# Mutating a minibinder against a staphylococcal AMP-binding enzyme

The target, an AMP-binding enzyme from Staphylococcus pettenkoferi (possibly a single domain of it): MIGGRNVYPSEIEAQALTHPDISEVLVIGETHAQFGQVAVMLYVGERTLTYREFRHFMEDRCARYQIPSKLLRVAEMEYTASGKIARKRMALAYEEGRLKR

The starting design, a helical minibinder of 81 residues: GIKELARRLERARSAAEAVDILFPLSRVYKAEEEEIKRDGEARRLLRKGARRALELVPRMRDYINPEIQEFFRRFAEELAQ

Folding the sequences together gives this model.
């Protein structure tokens, strides 16, 4: 919950995937000392996007409070046997500083 | 621990790495502030790490929104004193 409103990662992920330089995306939460829960976008793509570039892209696609506060380009996503991104494993790796960049 | 995080921050090689360290470091600092302020070695290590973080602040804009970048800048300035 960000700013007293629910944030649905799948909605944000779907919008971010429309960006031509993003091929895979996962939105997770992280607790910030001052701002509470913030959305972190992990993504695979051909280049590192700047935050300003990404925010500009997203402003017409979702509400301002839904735009992730942190971007992190990763080398690859981990997948479950069912072929979906392994959200729990990715979140744990992020928290432990083990993501391949 | 706060001392380990401070040492990692001093050794940070990029703004991306510094941002990754500052998230947990600021949470631990908030939770343990009184103990840390009474610990001279912790304060010394945090000062060193914060000075390194300040060198990297301008590049943090590539990874986090401006409000979080400004928070980390002020946080590091306070610790670097």

The site on the target has three neighboring parts. Glu30 and Thr31 end a strand and lead into a loop running from His32 to Phe35. Ser69 leads into another strand, which holds Lys70 and Leu71, with Arg101 nearby. Tyr51 and Arg55 sit on a helix. The binder faces this surface with helix 2, the end of helix 3, the following loop and helix 4.

All structures here are computed, and so is every verdict on whether binding rises, falls or holds; nothing is measured. Each step mutates the parent sequence, meaning the best design so far, and is compared with it. Mutations always refer to the binder.

## Step 1: E32N and N65S

Basically, E32N with N65S pushes predicted binding upward. In the binder's loop, Ser65 gives up a hydrogen bond that Asn65 makes to target Ser69, but keeps the backbone pairing with that residue and still nestles against it and Tyr51. Binder Phe71 also gains contact with target Ala33. Position 32, in helix 2, has no lasting contact either way. A smaller side chain may suit position 65, though neither mutation is tested alone. Both enter the parent sequence.

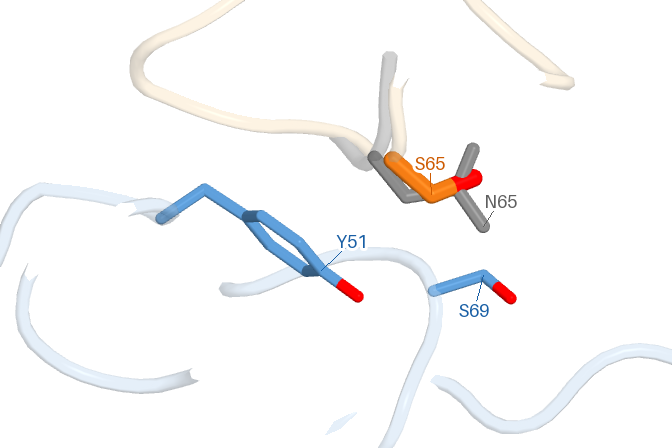
N65S beside target Tyr51 and Ser69, with the old side chain in gray, the new one in orange and target residues in blue. Only one of the repeated predictions is pictured each time, with dashes for its possible hydrogen bonds; only those that persist from model to model count as bonds in the text.

## Step 2: R27L and F71V

As long as R27L and F71V are included, the binder is expected to underperform the parent sequence. Arg27, in helix 2, forms a salt bridge with target Glu30 and a hydrogen bond to the Thr31 backbone. Leucine can do neither, and simply rests against Thr31 and Ala33. In helix 4, Val71 still touches target His32 and Gln34, trading Ala33 for Phe35. Binder Lys30 gains a hydrogen bond to the Ala33 backbone, but the pair is dropped.

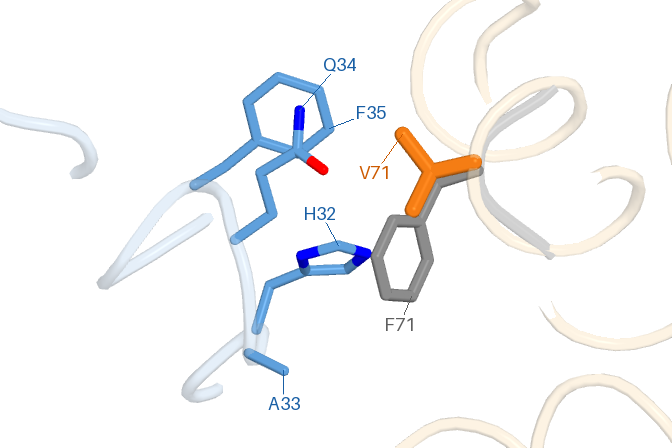
F71V with target His32, Ala33, Gln34 and Phe35.

## Step 3: F71V

The F71V variant probably binds the target far worse, and no reliable complex is predicted. Phe71 lies across target His32, Ala33 and Gln34, and a short, branched valine may cover that loop poorly. Why it does less harm alongside R27L is unexplained. Phe71 stays.

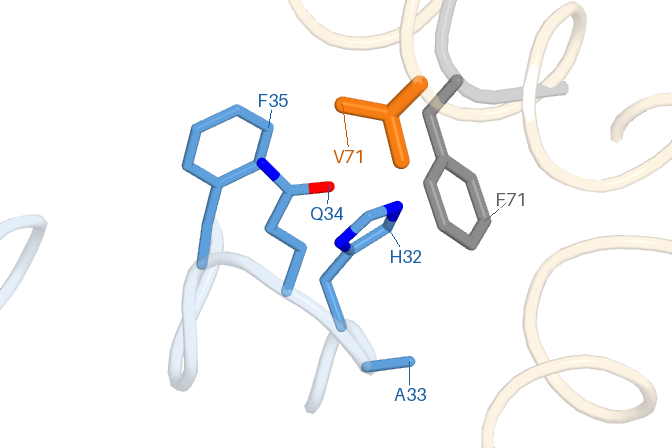
F71V on its own, shown with target residues His32 through Phe35.

## Step 4: R27K and E67V

Carrying R27K and E67V, the binder is predicted to attach much less firmly, with no trustworthy placement. Lysine keeps the charge of Arg27 but lacks the broad guanidinium group that may let it engage target Glu30 and Thr31 together. Valine removes the helix 4 salt bridge from Glu67 to target Arg64 and shortens a side chain that leans on Phe35. Either could be responsible, and neither is kept.

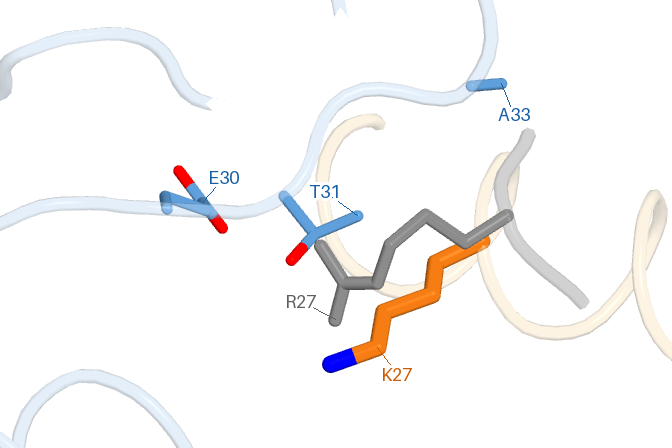
R27K near target Glu30, Thr31 and Ala33.

## Step 5: R61F

Against the parent sequence, the R61F variant loses on predicted affinity. Arg61, in helix 3, only grazes target Tyr51 and Arg52, whereas phenylalanine settles against Arg52. Closer contact brings no benefit, perhaps because a wholly nonpolar ring suits this charged edge poorly. Arg61 remains.

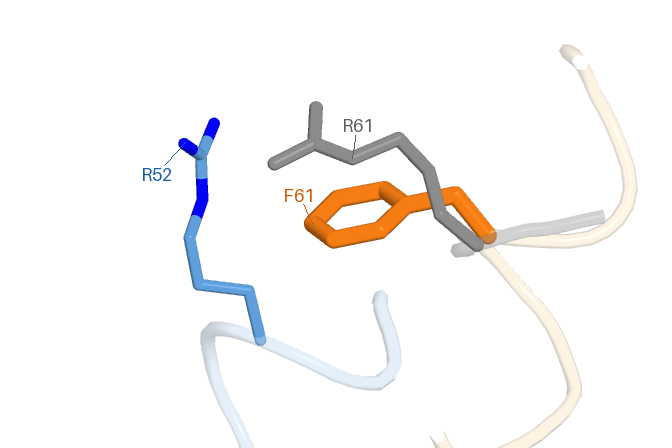
R61F next to target Arg52.

## Step 6: Y63E and I68V

Basically, Y63E with I68V sends predicted binding sharply downward, leaving the binding mode unresolved. Tyr63, at the end of helix 3, pairs its backbone with that of target Leu71. Glutamate could do the same, but replaces a ring with a charge. In helix 4, valine shortens Ile68, which fits against target His32 and Phe35. Lost hydrophobic bulk at either position is a plausible cause, and both mutations are discarded.

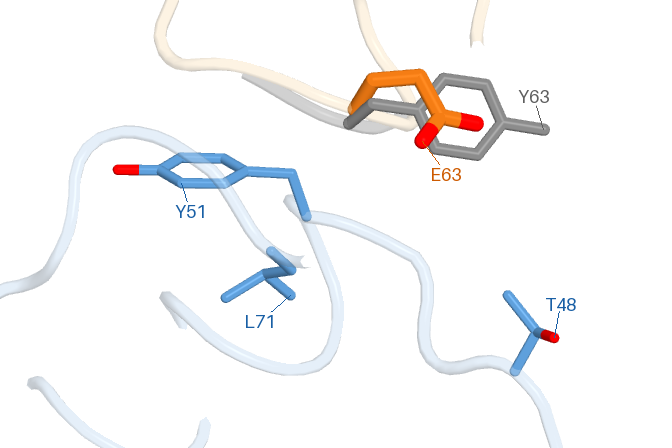
Y63E with target Thr48, Tyr51 and Leu71.

## Step 7: V19I

With V19I included, the binder is expected to outbind the parent sequence. Both valine and isoleucine at this helix 2 position lie against target Lys70. A lysine has a long hydrocarbon stem, and the extra carbon of isoleucine may cover it better. Binder Arg27 also picks up contact with target Ala33. V19I is carried forward.

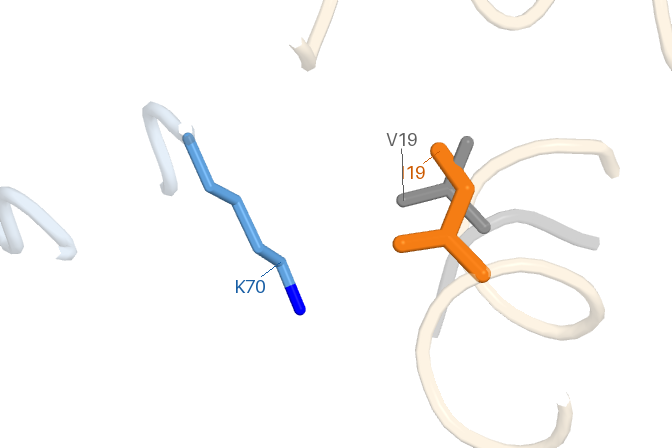
V19I beside target Lys70.

## Step 8: R11N

The R11N variant probably binds the target about equally. Position 11 lies in helix 1, and neither arginine nor asparagine engages the target consistently, so removing this charge appears to matter little. The parent sequence keeps Arg11.

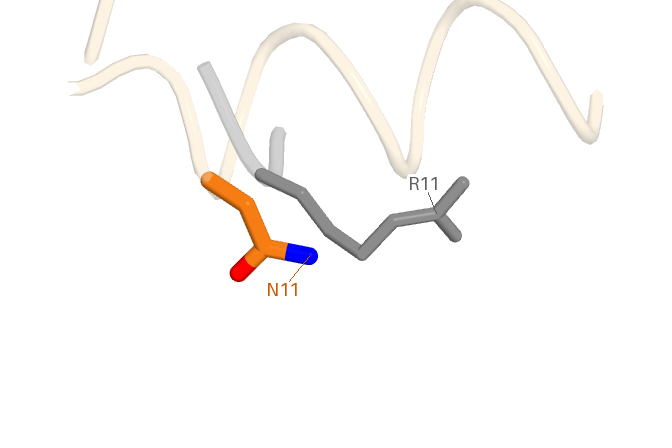
R11N, with no target residue close enough to draw.

## Step 9: K48R

Carrying K48R, the binder is predicted to attach with much the same firmness. The mutation exchanges one positive side chain for another in helix 3, and neither has a stable partner on the target. It is not adopted.

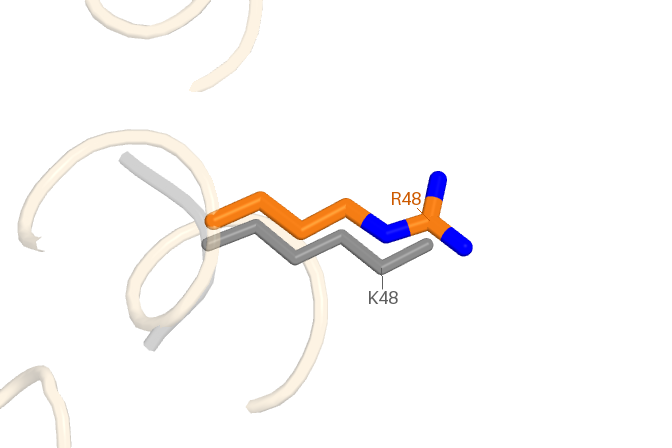
K48R, with no target residue within drawing range.

## Step 10: E55Q and L56R

Against the parent sequence, the variant with E55Q and L56R wins on computed affinity. These helix 3 positions make no sustained contact with the target before or after, so contacts do not explain the gain. Removing an acid and adding a base makes the binder more positive, and might alter its own helix packing. Both mutations are kept, their separate contributions unknown.

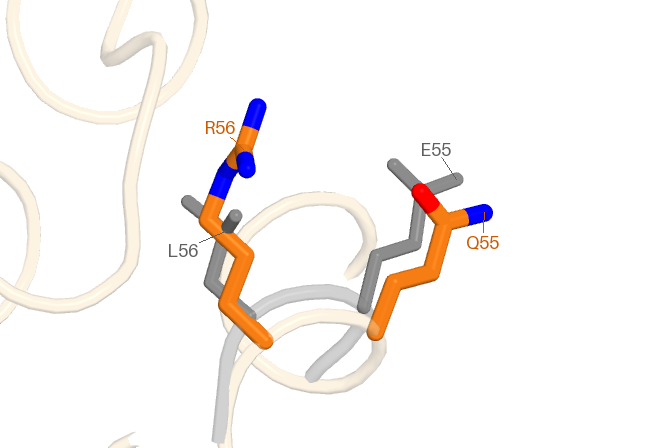
E55Q and L56R, with no target residue near enough to show.

## Step 11: K30I and I68R

Basically, K30I with I68R drives predicted binding far downward, and no convincing complex emerges. Lys30, in helix 2, rests on target Ala33, while Ile68 now sits among target His32, Phe35, Val38 and Ser69. Burying a long, charged arginine in that largely uncharged hollow is likely to be costly, although K30I may contribute too. Neither is retained.

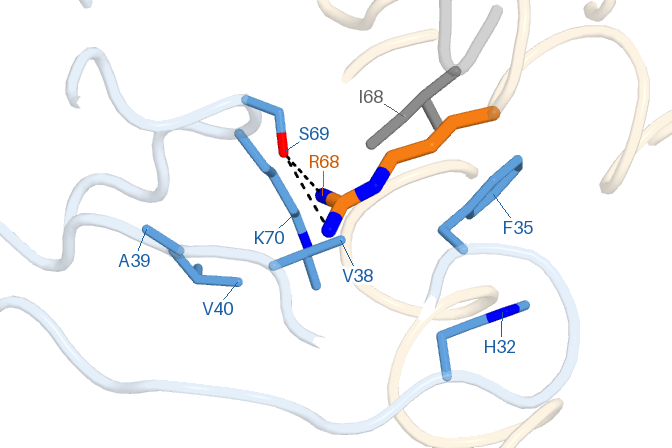
I68R among target His32, Phe35, Val38, Ala39, Val40, Ser69 and Lys70.

## Step 12: F71H

Provided it includes F71H, the binder is predicted to outbind the parent sequence. Histidine loses the contact with target Ala33, but stays against His32 and Gln34 and adds a hydrogen bond to His32. Binder Glu67 and Phe72 also gain contact with target Phe35 and His32, respectively. Taken with step 3, this suggests that position 71 benefits from a flat ring, especially one that can hydrogen-bond. His71 joins the parent sequence.

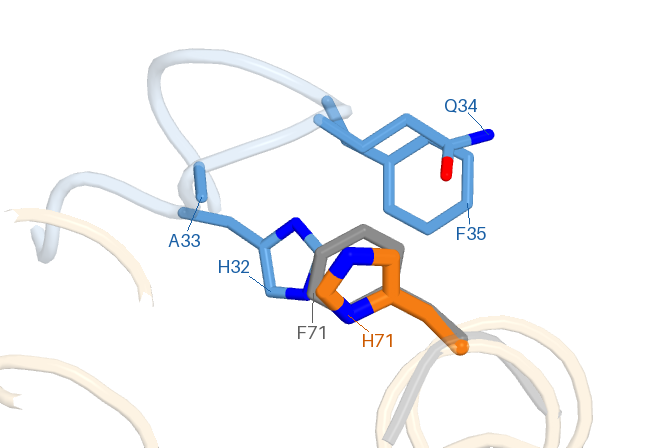
F71H alongside target His32, Ala33, Gln34 and Phe35.

## Step 13: R27Y and F72L

The variant with R27Y and F72L probably binds far worse, and cannot be placed on the target with confidence. Tyrosine cannot reproduce the salt bridge from Arg27 to target Glu30, and leucine removes the helix 4 ring that meets target His32. Every replacement of Arg27 has fared poorly, but always alongside another mutation, so its importance remains an inference. Both original residues stay.

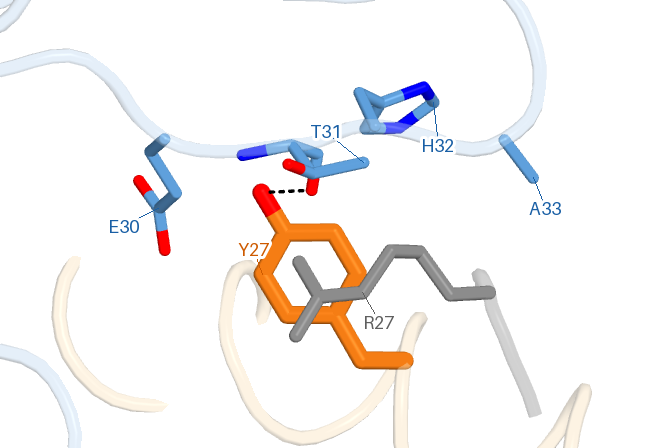
R27Y with target Glu30, Thr31, His32 and Ala33.

## Step 14: F23W

Carrying F23W, the binder is expected to attach far less firmly. Phe23, in helix 2, lies against target Glu30 and His32. Tryptophan adds hydrogen bonds with both and reaches Phe35 and Lys70, while binder His71 and Phe72 also come to touch Phe35.

The cost appears elsewhere: binder Ile19 and Asp20 lose their hold on target Lys70, and Arg27 loses its hydrogen bond to Thr31. The larger ring seems to push its neighbors out of position, so judge a mutation across the whole interface. Phe23 stays.

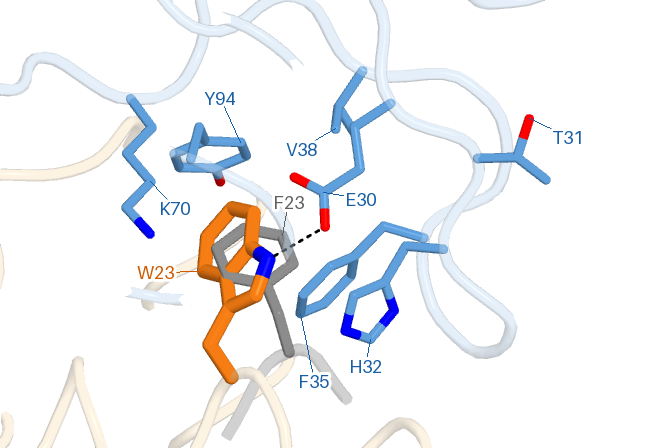
F23W among target Glu30, Thr31, His32, Phe35, Val38, Lys70 and Tyr94.

## Step 15: S26F and F72H

Against the parent sequence, the variant with S26F and F72H loses heavily on predicted affinity and has no dependable docked structure. Ser26, in helix 2, just brushes target Ala33, and phenylalanine may not fit there. Histidine makes the ring at position 72, beside target His32, smaller and more polar. The effects cannot be separated, and the pair is set aside.

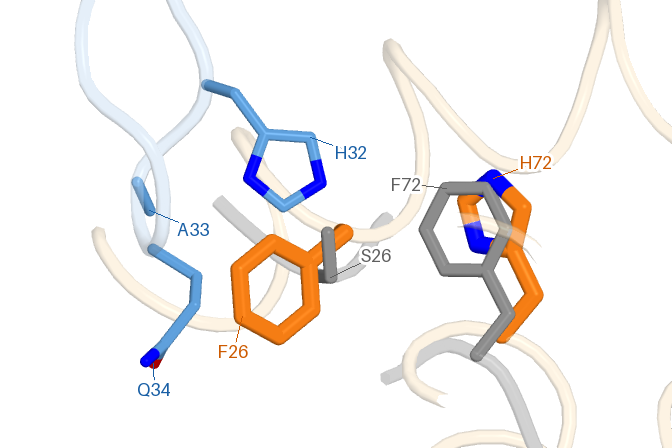
S26F and F72H near target His32, Ala33 and Gln34.

## Step 16: R61Y

Basically, R61Y leaves predicted binding about where it is. Where arginine only skims target Tyr51 and Arg52, tyrosine lies against both and hydrogen-bonds to Arg55. Its hydroxyl may offset the penalty seen with phenylalanine in step 5, though the parent sequence has changed since then. With no clear gain, Arg61 stays.

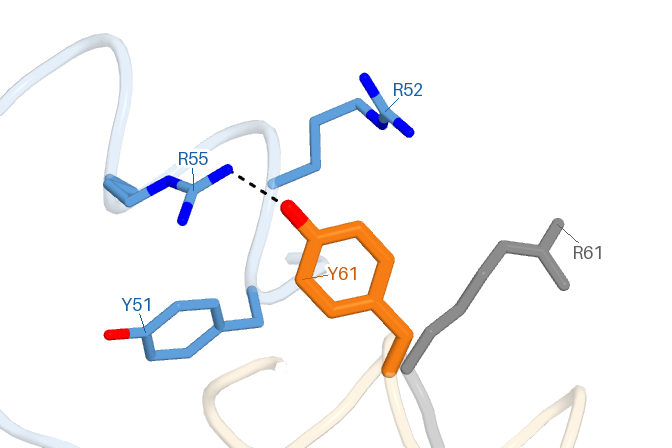
R61Y with target Tyr51, Arg52 and Arg55.

## Step 17: D20T and P66G

As long as D20T and P66G are included, the binder is predicted to fall far short of the parent sequence. Asp20, in helix 2, forms salt bridges with target Lys70 and Arg101, whereas neutral threonine hardly reaches them. Glycine loses the faint contact of Pro66 with target Tyr51 and Arg55, and may loosen the start of helix 4. The lost charge pairing is the likelier cause, though it is not isolated. Neither mutation is kept.

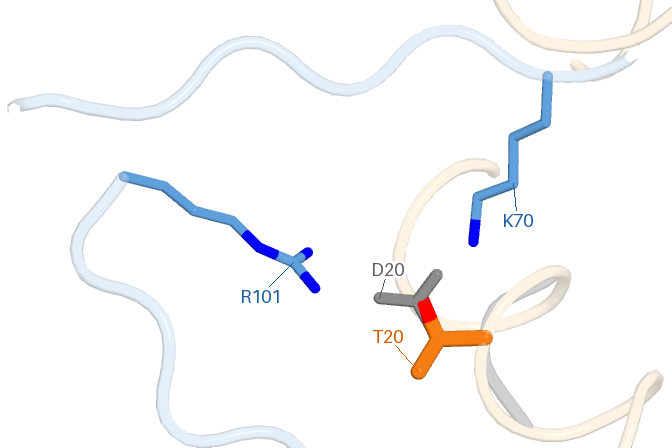
D20T facing target Lys70 and Arg101.

## Step 18: S65F

The S65F variant probably binds much worse, and yields no credible complex. Ser65 is tucked against target Tyr51 and Ser69, with its backbone bonded to Ser69. Asparagine and serine both fit here, so a bulky ring plausibly crowds the junction and disrupts that pairing. Ser65 remains.

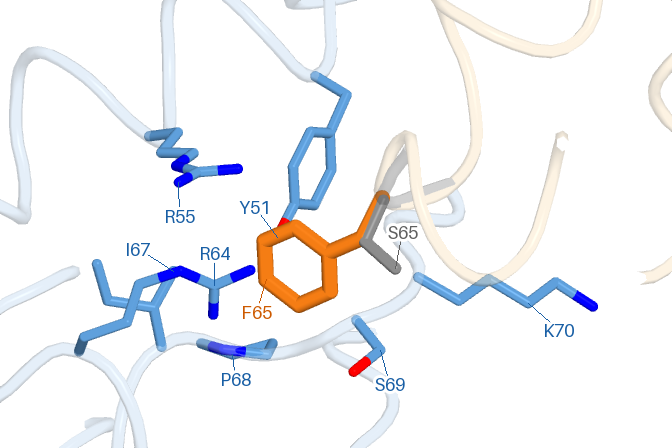
S65F laid onto the earlier design's pose, with target Tyr51, Arg55, Arg64, Ile67, Pro68, Ser69 and Lys70.

## Step 19: A16E and Y63F

Carrying A16E and Y63F, the binder is predicted to attach more firmly. In helix 2, Ala16 only grazes target Arg101; glutamate comes lightly against Leu71 and Leu72 as well, and might attract Arg101 without forming a salt bridge. Phe63 sheds a hydroxyl while keeping the ring and the backbone bond to target Leu71. These small contact changes do not show which mutation helps. Both are kept.

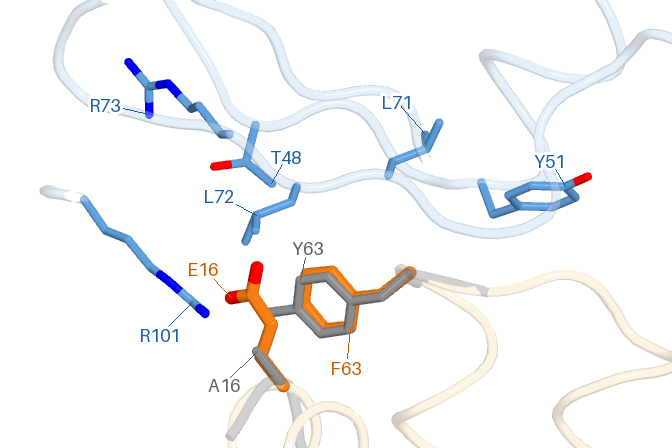
Y63F and A16E with target Thr48, Tyr51, Leu71, Leu72, Arg73 and Arg101.

## The final design

The best sequence overall: GIKELARRLERARSAEEAIDILFPLSRVYKANEEEIKRDGEARRLLRKGARRALQRVPRMRDFISPEIQEHFRRFAEELAQ

It carries A16E, V19I, E32N, E55Q, L56R, Y63F, N65S and F71H. It is predicted to bind far better than the starting design, and its interface is modelled with confidence.

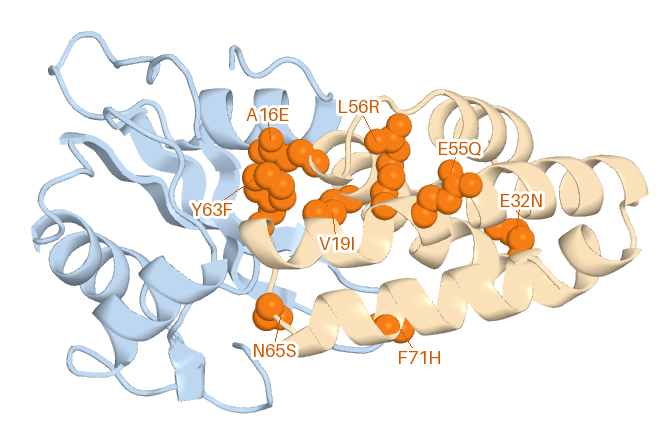
The whole final complex, with the target in pale blue, the binder in pale orange and side chains that differ from the start as orange spheres.

## What this target wants from a binder

Along binder helix 2, the predictions favor isoleucine at 19 against target Lys70, an acid at 20 for Lys70 and Arg101, phenylalanine at 23, and arginine at 27 for Glu30 and Thr31. Binder residues 62, 63 and 65 make backbone hydrogen bonds to target Tyr51, Leu71 and Ser69, respectively, and the favored designs have a ring at 63 and a small side chain at 65.

Around the target's His32 loop, the predictions favor a hydrogen-bonding ring at binder position 71, supported by hydrophobic Ile68 and Phe72. Only positions 19, 23, 65 and 71 among these have evidence from single mutations; the other preferences rest on contacts and paired changes.

The predictions argue against extra bulk at 23 or 65, valine at 71 and phenylalanine at 61. More tentatively, they discourage burying a charge at 68 or giving up the salt bridges at 20 and 27. New contacts appear most useful when they leave the existing ones in place.